# Minibinder mutations against a cyanobacterial DNA polymerase beta domain

The target was a DNA polymerase beta domain protein region from Cyanophyceae. Its binding site centred on a helix bearing both hydrophobic and polar side chains, with a nearby strand and further helical and loop residues alongside.

Target sequence: MLTKLDKKIEQRLGLSEKQIAEFCQQWGIIELSLLGSVFGDQFHVDSDIDILIRFRPNTPQGLLTLAQIKHDLENRIGRTVDIAIKQSVENSENPIRRDQILKTSQVIYAQR

Starting binder, 64 residues: PSPLERLLAALRDPDATEAEAERHMEVFMREVNGGDPYPDFSKIPPEVFALIIRGLDEFRRRKQ

Predicted starting complex, target first:
Amino acid sequence: MLTKLDKKIEQRLGLSEKQIAEFCQQWGIIELSLLGSVFGDQFHVDSDIDILIRFRPNTPQGLLTLAQIKHDLENRIGRTVDIAIKQSVENSENPIRRDQILKTSQVIYAQR
Amino acid sequence: PSPLERLLAALRDPDATEAEAERHMEVFMREVNGGDPYPDFSKIPPEVFALIIRGLDEFRRRKQ
Repeated sequence: MLTKLDKKIEQRLGLSEKQIAEFCQQWGIIELSLLGSVFGDQFHVDSDIDILIRFRPNTPQGLLTLAQIKHDLENRIGRTVDIAIKQSVENSENPIRRDQILKTSQVIYAQR
Repeated sequence: PSPLERLLAALRDPDATEAEAERHMEVFMREVNGGDPYPDFSKIPPEVFALIIRGLDEFRRRKQ
């Protein structure tokens, strides 16, 4: 079951819940989270979209695929996207940055 | 040659593998991020990022 997307967030992304699901399925993404300014009152026309993604197990993706996903999503949204792999954040040796990022993120797509 | 030049050359090389191109990308990203391999693509100049994406599209098209 897909996570129900807040209409305000859907409008800020410019993508419907269905479009997000299709994008994730195309790239083998099983979880997509948002973080940062997209949730705040200071989000504006030039704000970036910050996302964390998790790939299907046993099909690890490298930095080249991540760059291509960023590019594809930027073309769909029309905004700059900052993208990271959620597992890399979870494994980060900087515990302050790791905990802050994970604490403030919200899952908006999850494959069952 | 620079890490960027090595990456772009790998993407143009019909004999290069995905793993080889990925290793060059890792080296390039370490240079851009000041030695930290954590992916922060915002530090790549937009024109350089475009070159990488174009090279990658052609590389993957050849591997189909």

All structures and binding outcomes here were computed, and none was measured experimentally. Each candidate was made from, and compared with, the best design so far, called the parent. Mutations always refer to the binder.

## Met25→Val, Ser42→Lys, Asp57→Asn and Arg60→His

Met25, in binder helix 2, lay against target Leu63 and Leu64, while loop residue Ser42 grazed target Asp82. In helix 3, Asp57 and Arg60 hydrogen-bonded to target Gln68, and Arg60 also to Thr65.

Predicted binding was far weaker. The candidate could not be placed reliably on the target, so no single mutation could be blamed.

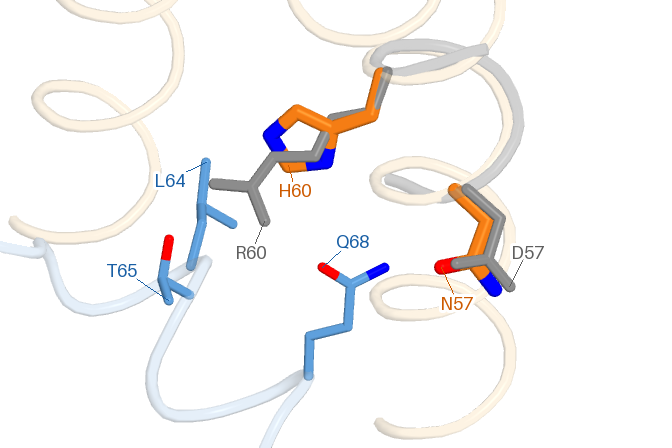
Arg60→His and Asp57→Asn are overlaid on the parent's pose near target Leu64, Thr65 and Gln68, with old side chains gray, new ones orange and target residues blue. Dashes in these pictures mark polar contacts in a single prediction; the description keeps to bonds found in a majority of the models.

## Leu7→Phe, Glu22→Val, Ser42→Lys and Phe49→Leu

Leu7, in helix 1, brushed target Leu64, as Ser42 did Asp82. Glu22, in helix 2, met target Gly62 and Leu63 and hydrogen-bonded to the backbone of Leu63 and Leu64. Phe49, in helix 3, covered target Ala67, Lys70 and His71.

The combination was predicted to be severely damaging, and no dependable binding arrangement emerged. Valine's side chain cannot form Glu22's hydrogen bonds, one possible cause among several.

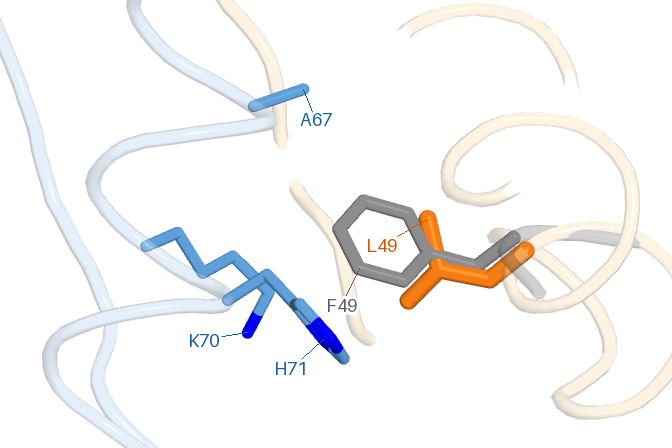
Phe49→Leu is overlaid on the parent's pose beside target Ala67, Lys70 and His71.

## Phe49→Lys

This mutation replaced only the ring resting on target Ala67, Lys70 and His71. It left predicted binding much weaker.

Lys49 sat near target Lys70, probably trading hydrophobic packing for repulsion between positive charges. Binder Tyr38 also lost target Val89, and binder Phe41 lost Ile83.

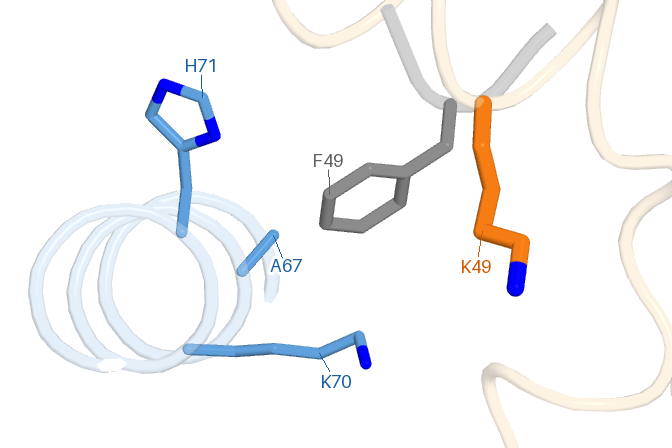
Phe49→Lys is shown with target Ala67, Lys70 and His71.

## Phe49→Ile

The same ring over target Ala67, Lys70 and His71 became a branched aliphatic side chain. Predicted binding was weaker.

Ile49 made no lasting target contact. Hydrophobicity alone seemed insufficient here, and the ring's reach probably mattered too.

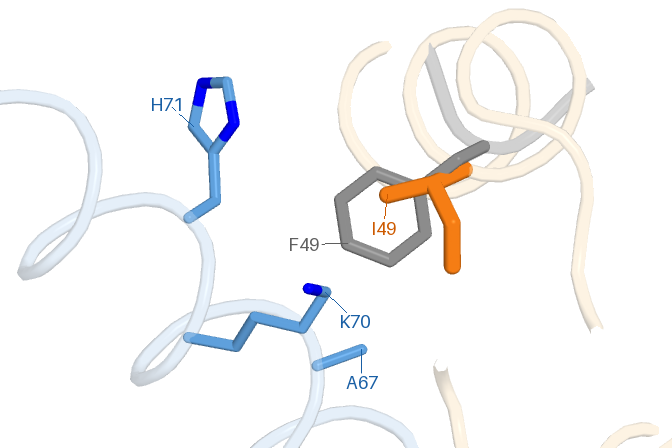
Phe49→Ile is shown beside target Ala67, Lys70 and His71.

## Arg60→Phe

Arg60 had hydrogen-bonded to target Thr65 and Gln68. Its replacement was predicted to be highly damaging.

The binder adopted a different pose, with Phe60 against target His71. A phenyl ring cannot donate those hydrogen bonds, which may have helped set the original orientation.

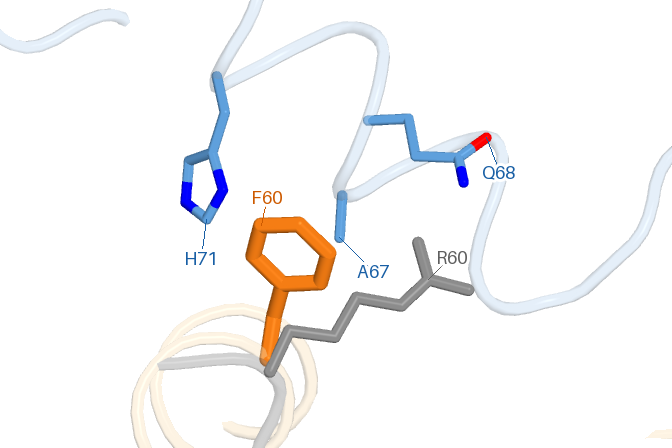
Arg60→Phe is shown near target Ala67, Gln68 and His71, with the old binder overlaid on the new pose.

## Met25→Phe

Met25 had nestled against target Leu63 and Leu64. With phenylalanine there, predicted binding was far weaker.

The pose changed, and Phe25 met target Gly62 and Leu63. The rigid ring may have fitted the leucine pair less well than flexible methionine.

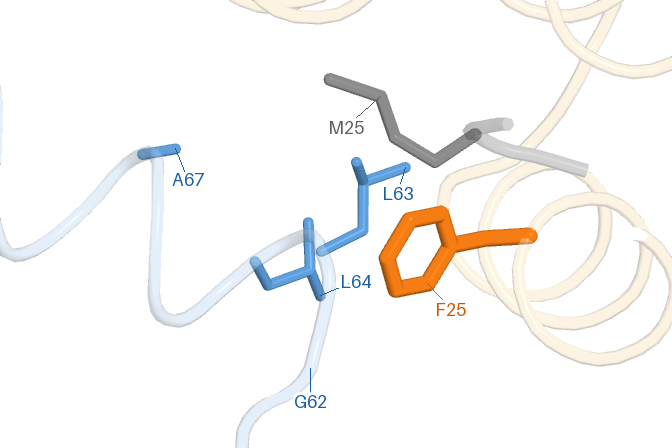
Met25→Phe is shown with target Gly62, Leu63, Leu64 and Ala67.

## Ile53→Phe

Ile53, in helix 3, had contacted target Ala67 and His71. Enlarging it was predicted to do heavy damage.

Phe53 touched target Gln68 and His71 instead. Binder Asp57 lost its hydrogen bond to Gln68, while binder Tyr38 gained contact with target Ser88. The ring was perhaps too bulky to settle over Ala67.

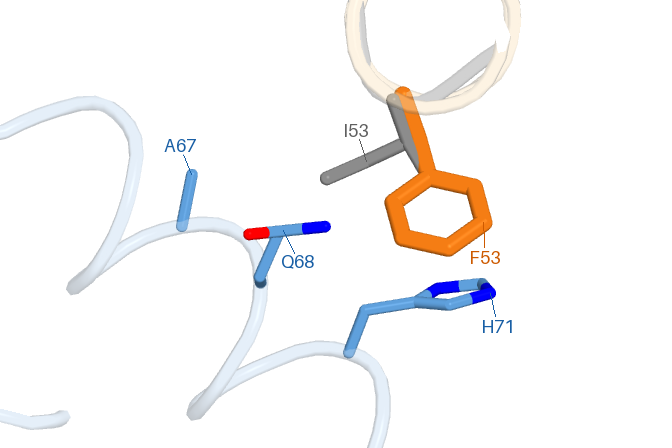
Ile53→Phe is shown beside target Ala67, Gln68 and His71.

## Tyr38→Ile

Tyr38, in the loop between helices 2 and 3, had leaned on target Ala84, Val89 and Arg97. The mutation was predicted to be advantageous, and this candidate became the parent.

Ile38 kept Val89 and Arg97 but left Ala84, and binder Arg60 added packing against target Gln68. A compact hydrophobic residue may have seated the loop better, though the contacts did not clearly explain the gain.

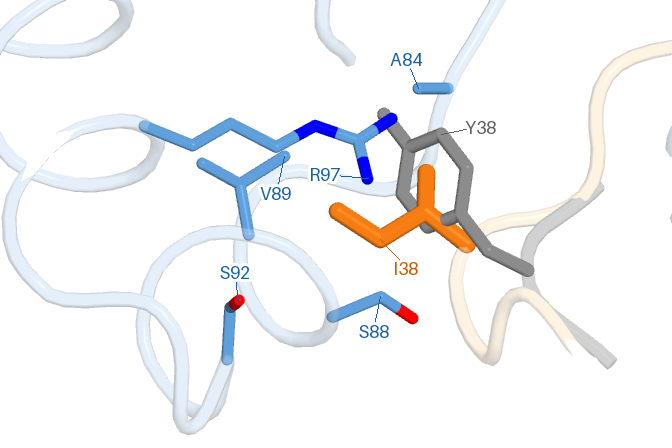
Tyr38→Ile is shown with target Ala84, Ser88, Val89, Ser92 and Arg97.

## Ala21→Lys, Phe41→Ile, Phe49→Asp and Leu56→Trp

Ala21, in helix 2, skimmed target Leu64. Loop residue Phe41 lay across target Leu63, Leu66, Ala67 and Lys70, and Phe49 across Ala67, Lys70 and His71. Leu56, in helix 3, met target Leu64 and Gln68.

Predicted binding became much weaker, and the pose shifted. Lys21 contacted target Leu64, Ile41 exchanged Leu63 for Ile83, Asp49 hydrogen-bonded to His71, and Trp56 reached Trp27 and Gln68. Binder Glu22 gained hydrogen bonds to target Thr65, but it and binder Glu26 left Leu63. The new polar contacts apparently could not offset the disturbed packing.

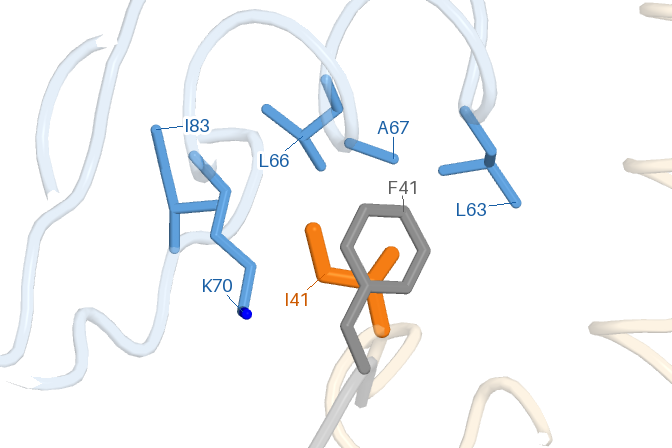
Phe41→Ile is shown with target Leu63, Leu66, Ala67, Lys70 and Ile83.

## Glu22→Asp, Met25→Phe, Val27→Ala and Met29→Phe

In helix 2, Glu22 bonded to the backbone of target Leu63 and Leu64, Met25 touched both leucines, and Met29 touched Leu63. Val27 had no persistent target contact.

Together these mutations were predicted to be very damaging. Yet Asp22 kept the backbone bonds, Phe25 reached target Leu63, Leu64 and Ala67, and Phe29 stayed on Leu63. Ala27 remained off the interface. Binder Phe41 lost Leu63, so crowding was possible, consistent with the earlier result for Met25→Phe alone.

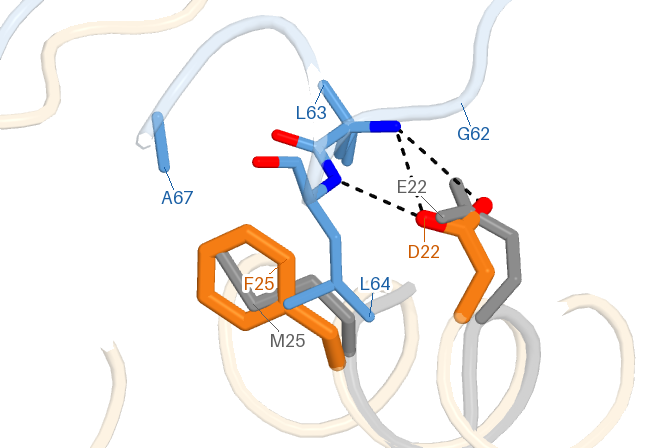
Glu22→Asp and Met25→Phe are shown near target Gly62, Leu63, Leu64 and Ala67.

## Pro39→Leu, Asp40→Thr, Ser42→Lys and Glu47→Ala

In the loop, Pro39 rested on target Leu63 and Ser42 grazed Asp82. Neither Asp40 nor helix 3's Glu47 consistently touched the target.

Predicted binding was stronger, and all four mutations joined Ile38 in the new parent. Leu39 kept target Leu63, Thr40 brushed Ile83 and Ala84, and Lys42 lay against Asp82. Ala47 stayed clear. The gain came although binder Phe41 lost Leu63 and binder Asp57 lost its bond to Gln68. Removing acids and adding lysine may have suited the negative Asp82, but no mutation was isolated, and Ser42→Lys had also appeared in two much weaker predictions.

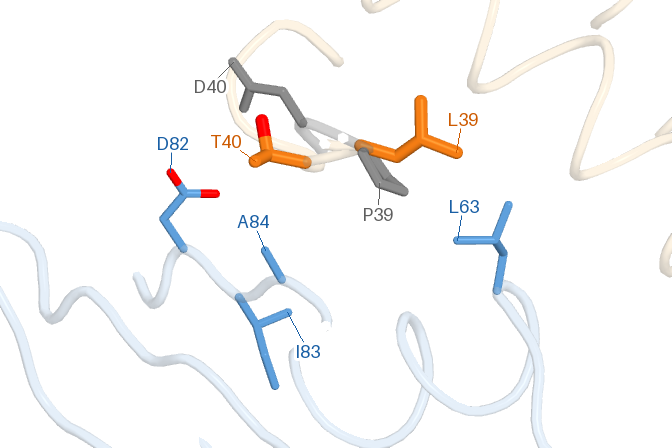
Pro39→Leu and Asp40→Thr are shown with target Leu63, Asp82, Ile83 and Ala84.

## Phe41→Gln

Phe41 spanned target Leu66, Ala67, Lys70 and Ile83 in this parent. Glutamine was predicted to be damaging.

Gln41 retained only Leu66 and Lys70. The smaller, polar side chain probably covered the hydrophobic patch between helix and strand less well.

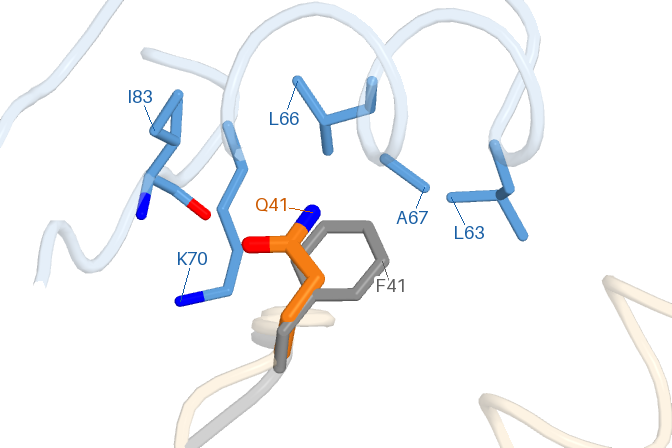
Phe41→Gln is shown with target Leu63, Leu66, Ala67, Lys70 and Ile83.

## Ala21→Tyr, Glu22→Leu, Thr40→Leu and Phe41→Ile

Ala21 lightly touched target Leu64, and Thr40 did likewise with Ile83 and Ala84. Glu22 bonded to the backbone of target Leu63 and Leu64, while Phe41 covered Leu66, Ala67, Lys70 and Ile83.

Far weaker binding was predicted, with no trustworthy placement of the binder. Losing both Glu22's polar group and Phe41's ring was a plausible but unconfirmed cause.

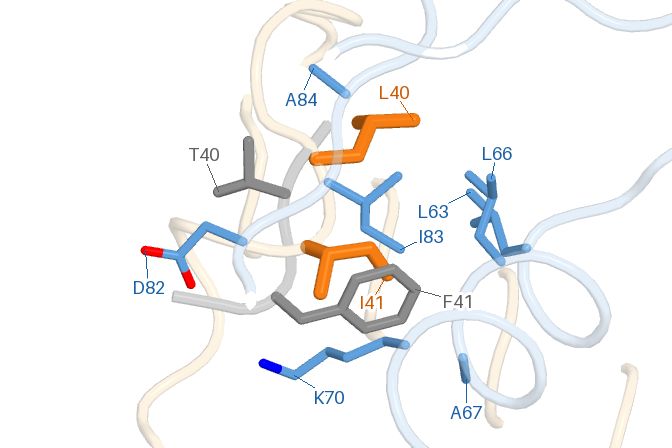
Phe41→Ile and Thr40→Leu are shown near target Leu63, Leu66, Ala67, Lys70, Asp82, Ile83 and Ala84.

## Asp36→Trp

Loop residue Asp36 formed a salt bridge with target Arg97. Replacing it left predicted binding weaker.

Trp36 found no stable target contact, so the charge pair was apparently lost without compensation.

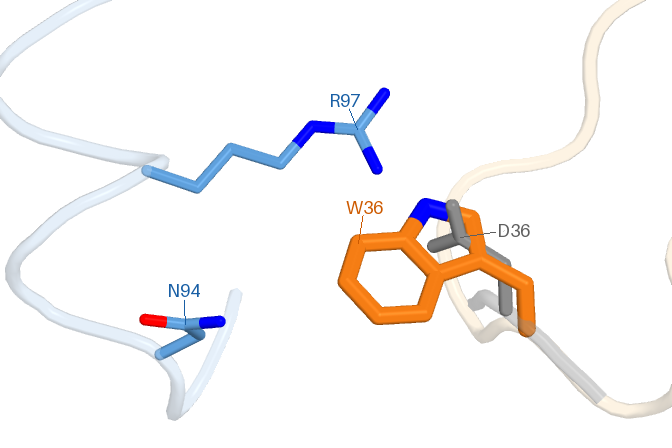
Asp36→Trp is shown near target Asn94 and Arg97.

## Ala21→Ser, Glu22→Ile, Leu39→Arg and Leu56→Phe

Ala21 skimmed target Leu64, and Glu22 bonded to the backbone of Leu63 and Leu64. Leu39 met target Leu63, while Leu56 met Leu64 and Gln68.

This set was predicted to be strongly damaging. Ser21, Arg39 and Phe56 kept their predecessors' partners, but Ile22 only grazed target Gly62 and Leu64. Binder Phe49 lost target His71, and binder Arg60 lost its bond to Thr65. The missing backbone bonds at position 22 likely contributed.

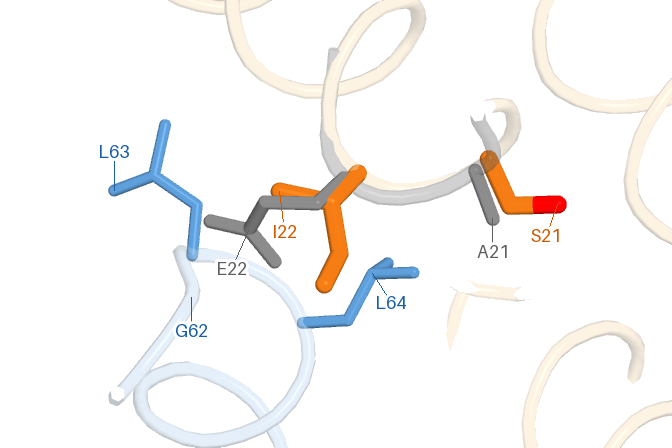
Glu22→Ile and Ala21→Ser are shown with target Gly62, Leu63 and Leu64.

## Leu11→Ile, Glu22→His, Pro37→Arg and Ile53→Val

Leu11, in helix 1, brushed target Leu64, and loop residue Pro37 brushed Ser88. Glu22 bonded to the backbone of target Leu63 and Leu64, and Ile53 contacted Ala67 and His71.

The mutations were predicted to be tolerated, with binding about unchanged, and the parent was kept. His22 touched target Gln61, Leu63 and Leu64 and preserved the backbone bond to Leu63. Arg37 formed a salt bridge with target Glu93, Val53 kept both partners, and Ile11 lost contact. Binder Asp57 regained its bond to Gln68. Gains and losses may have cancelled.

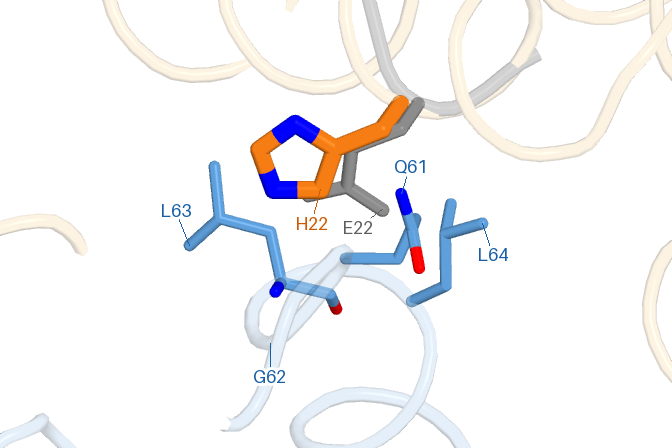
Glu22→His is shown with target Gln61, Gly62, Leu63 and Leu64.

## The resulting design

The best design carried Tyr38→Ile, Pro39→Leu, Asp40→Thr, Ser42→Lys and Glu47→Ala. Its predicted binding was far stronger than the starting binder's, and its interface was modelled with confidence.

Final sequence: PSPLERLLAALRDPDATEAEAERHMEVFMREVNGGDPILTFKKIPPAVFALIIRGLDEFRRRKQ

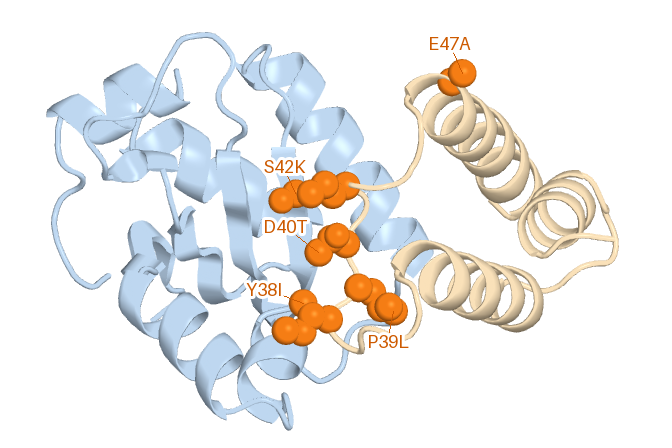
The whole final complex is shown with the target pale blue, the binder pale orange and side chains that differ from the start as orange spheres.

## What the predictions favored

The predictions favored hydrophobic coverage of the target helix. Binder Met25, Met29, Leu39 and Leu56 gathered around target Leu63 and Leu64. Phenylalanine was preferred at binder position 41, bridging to target Ile83, and at 49, over Ala67, Lys70 and His71. Compact, branched side chains suited position 38, against target Val89 and Arg97, and position 53, over Ala67.

Polar partners framed this core. Binder Glu22 bonded to the backbone of target Leu63 and Leu64, Arg60 bonded to Thr65 and Gln68, and Asp36 paired with Arg97. Histidine at 22 and lysine at 42, beside target Asp82, also appeared compatible, though neither was tested alone.

The predictions disfavored phenylalanine at binder positions 25, 53 and 60, tryptophan at 36, loss of the rings at 41 or 49, and especially lysine at 49, next to target Lys70. Every candidate with an aliphatic residue at 22 also fared much worse, although always alongside other mutations.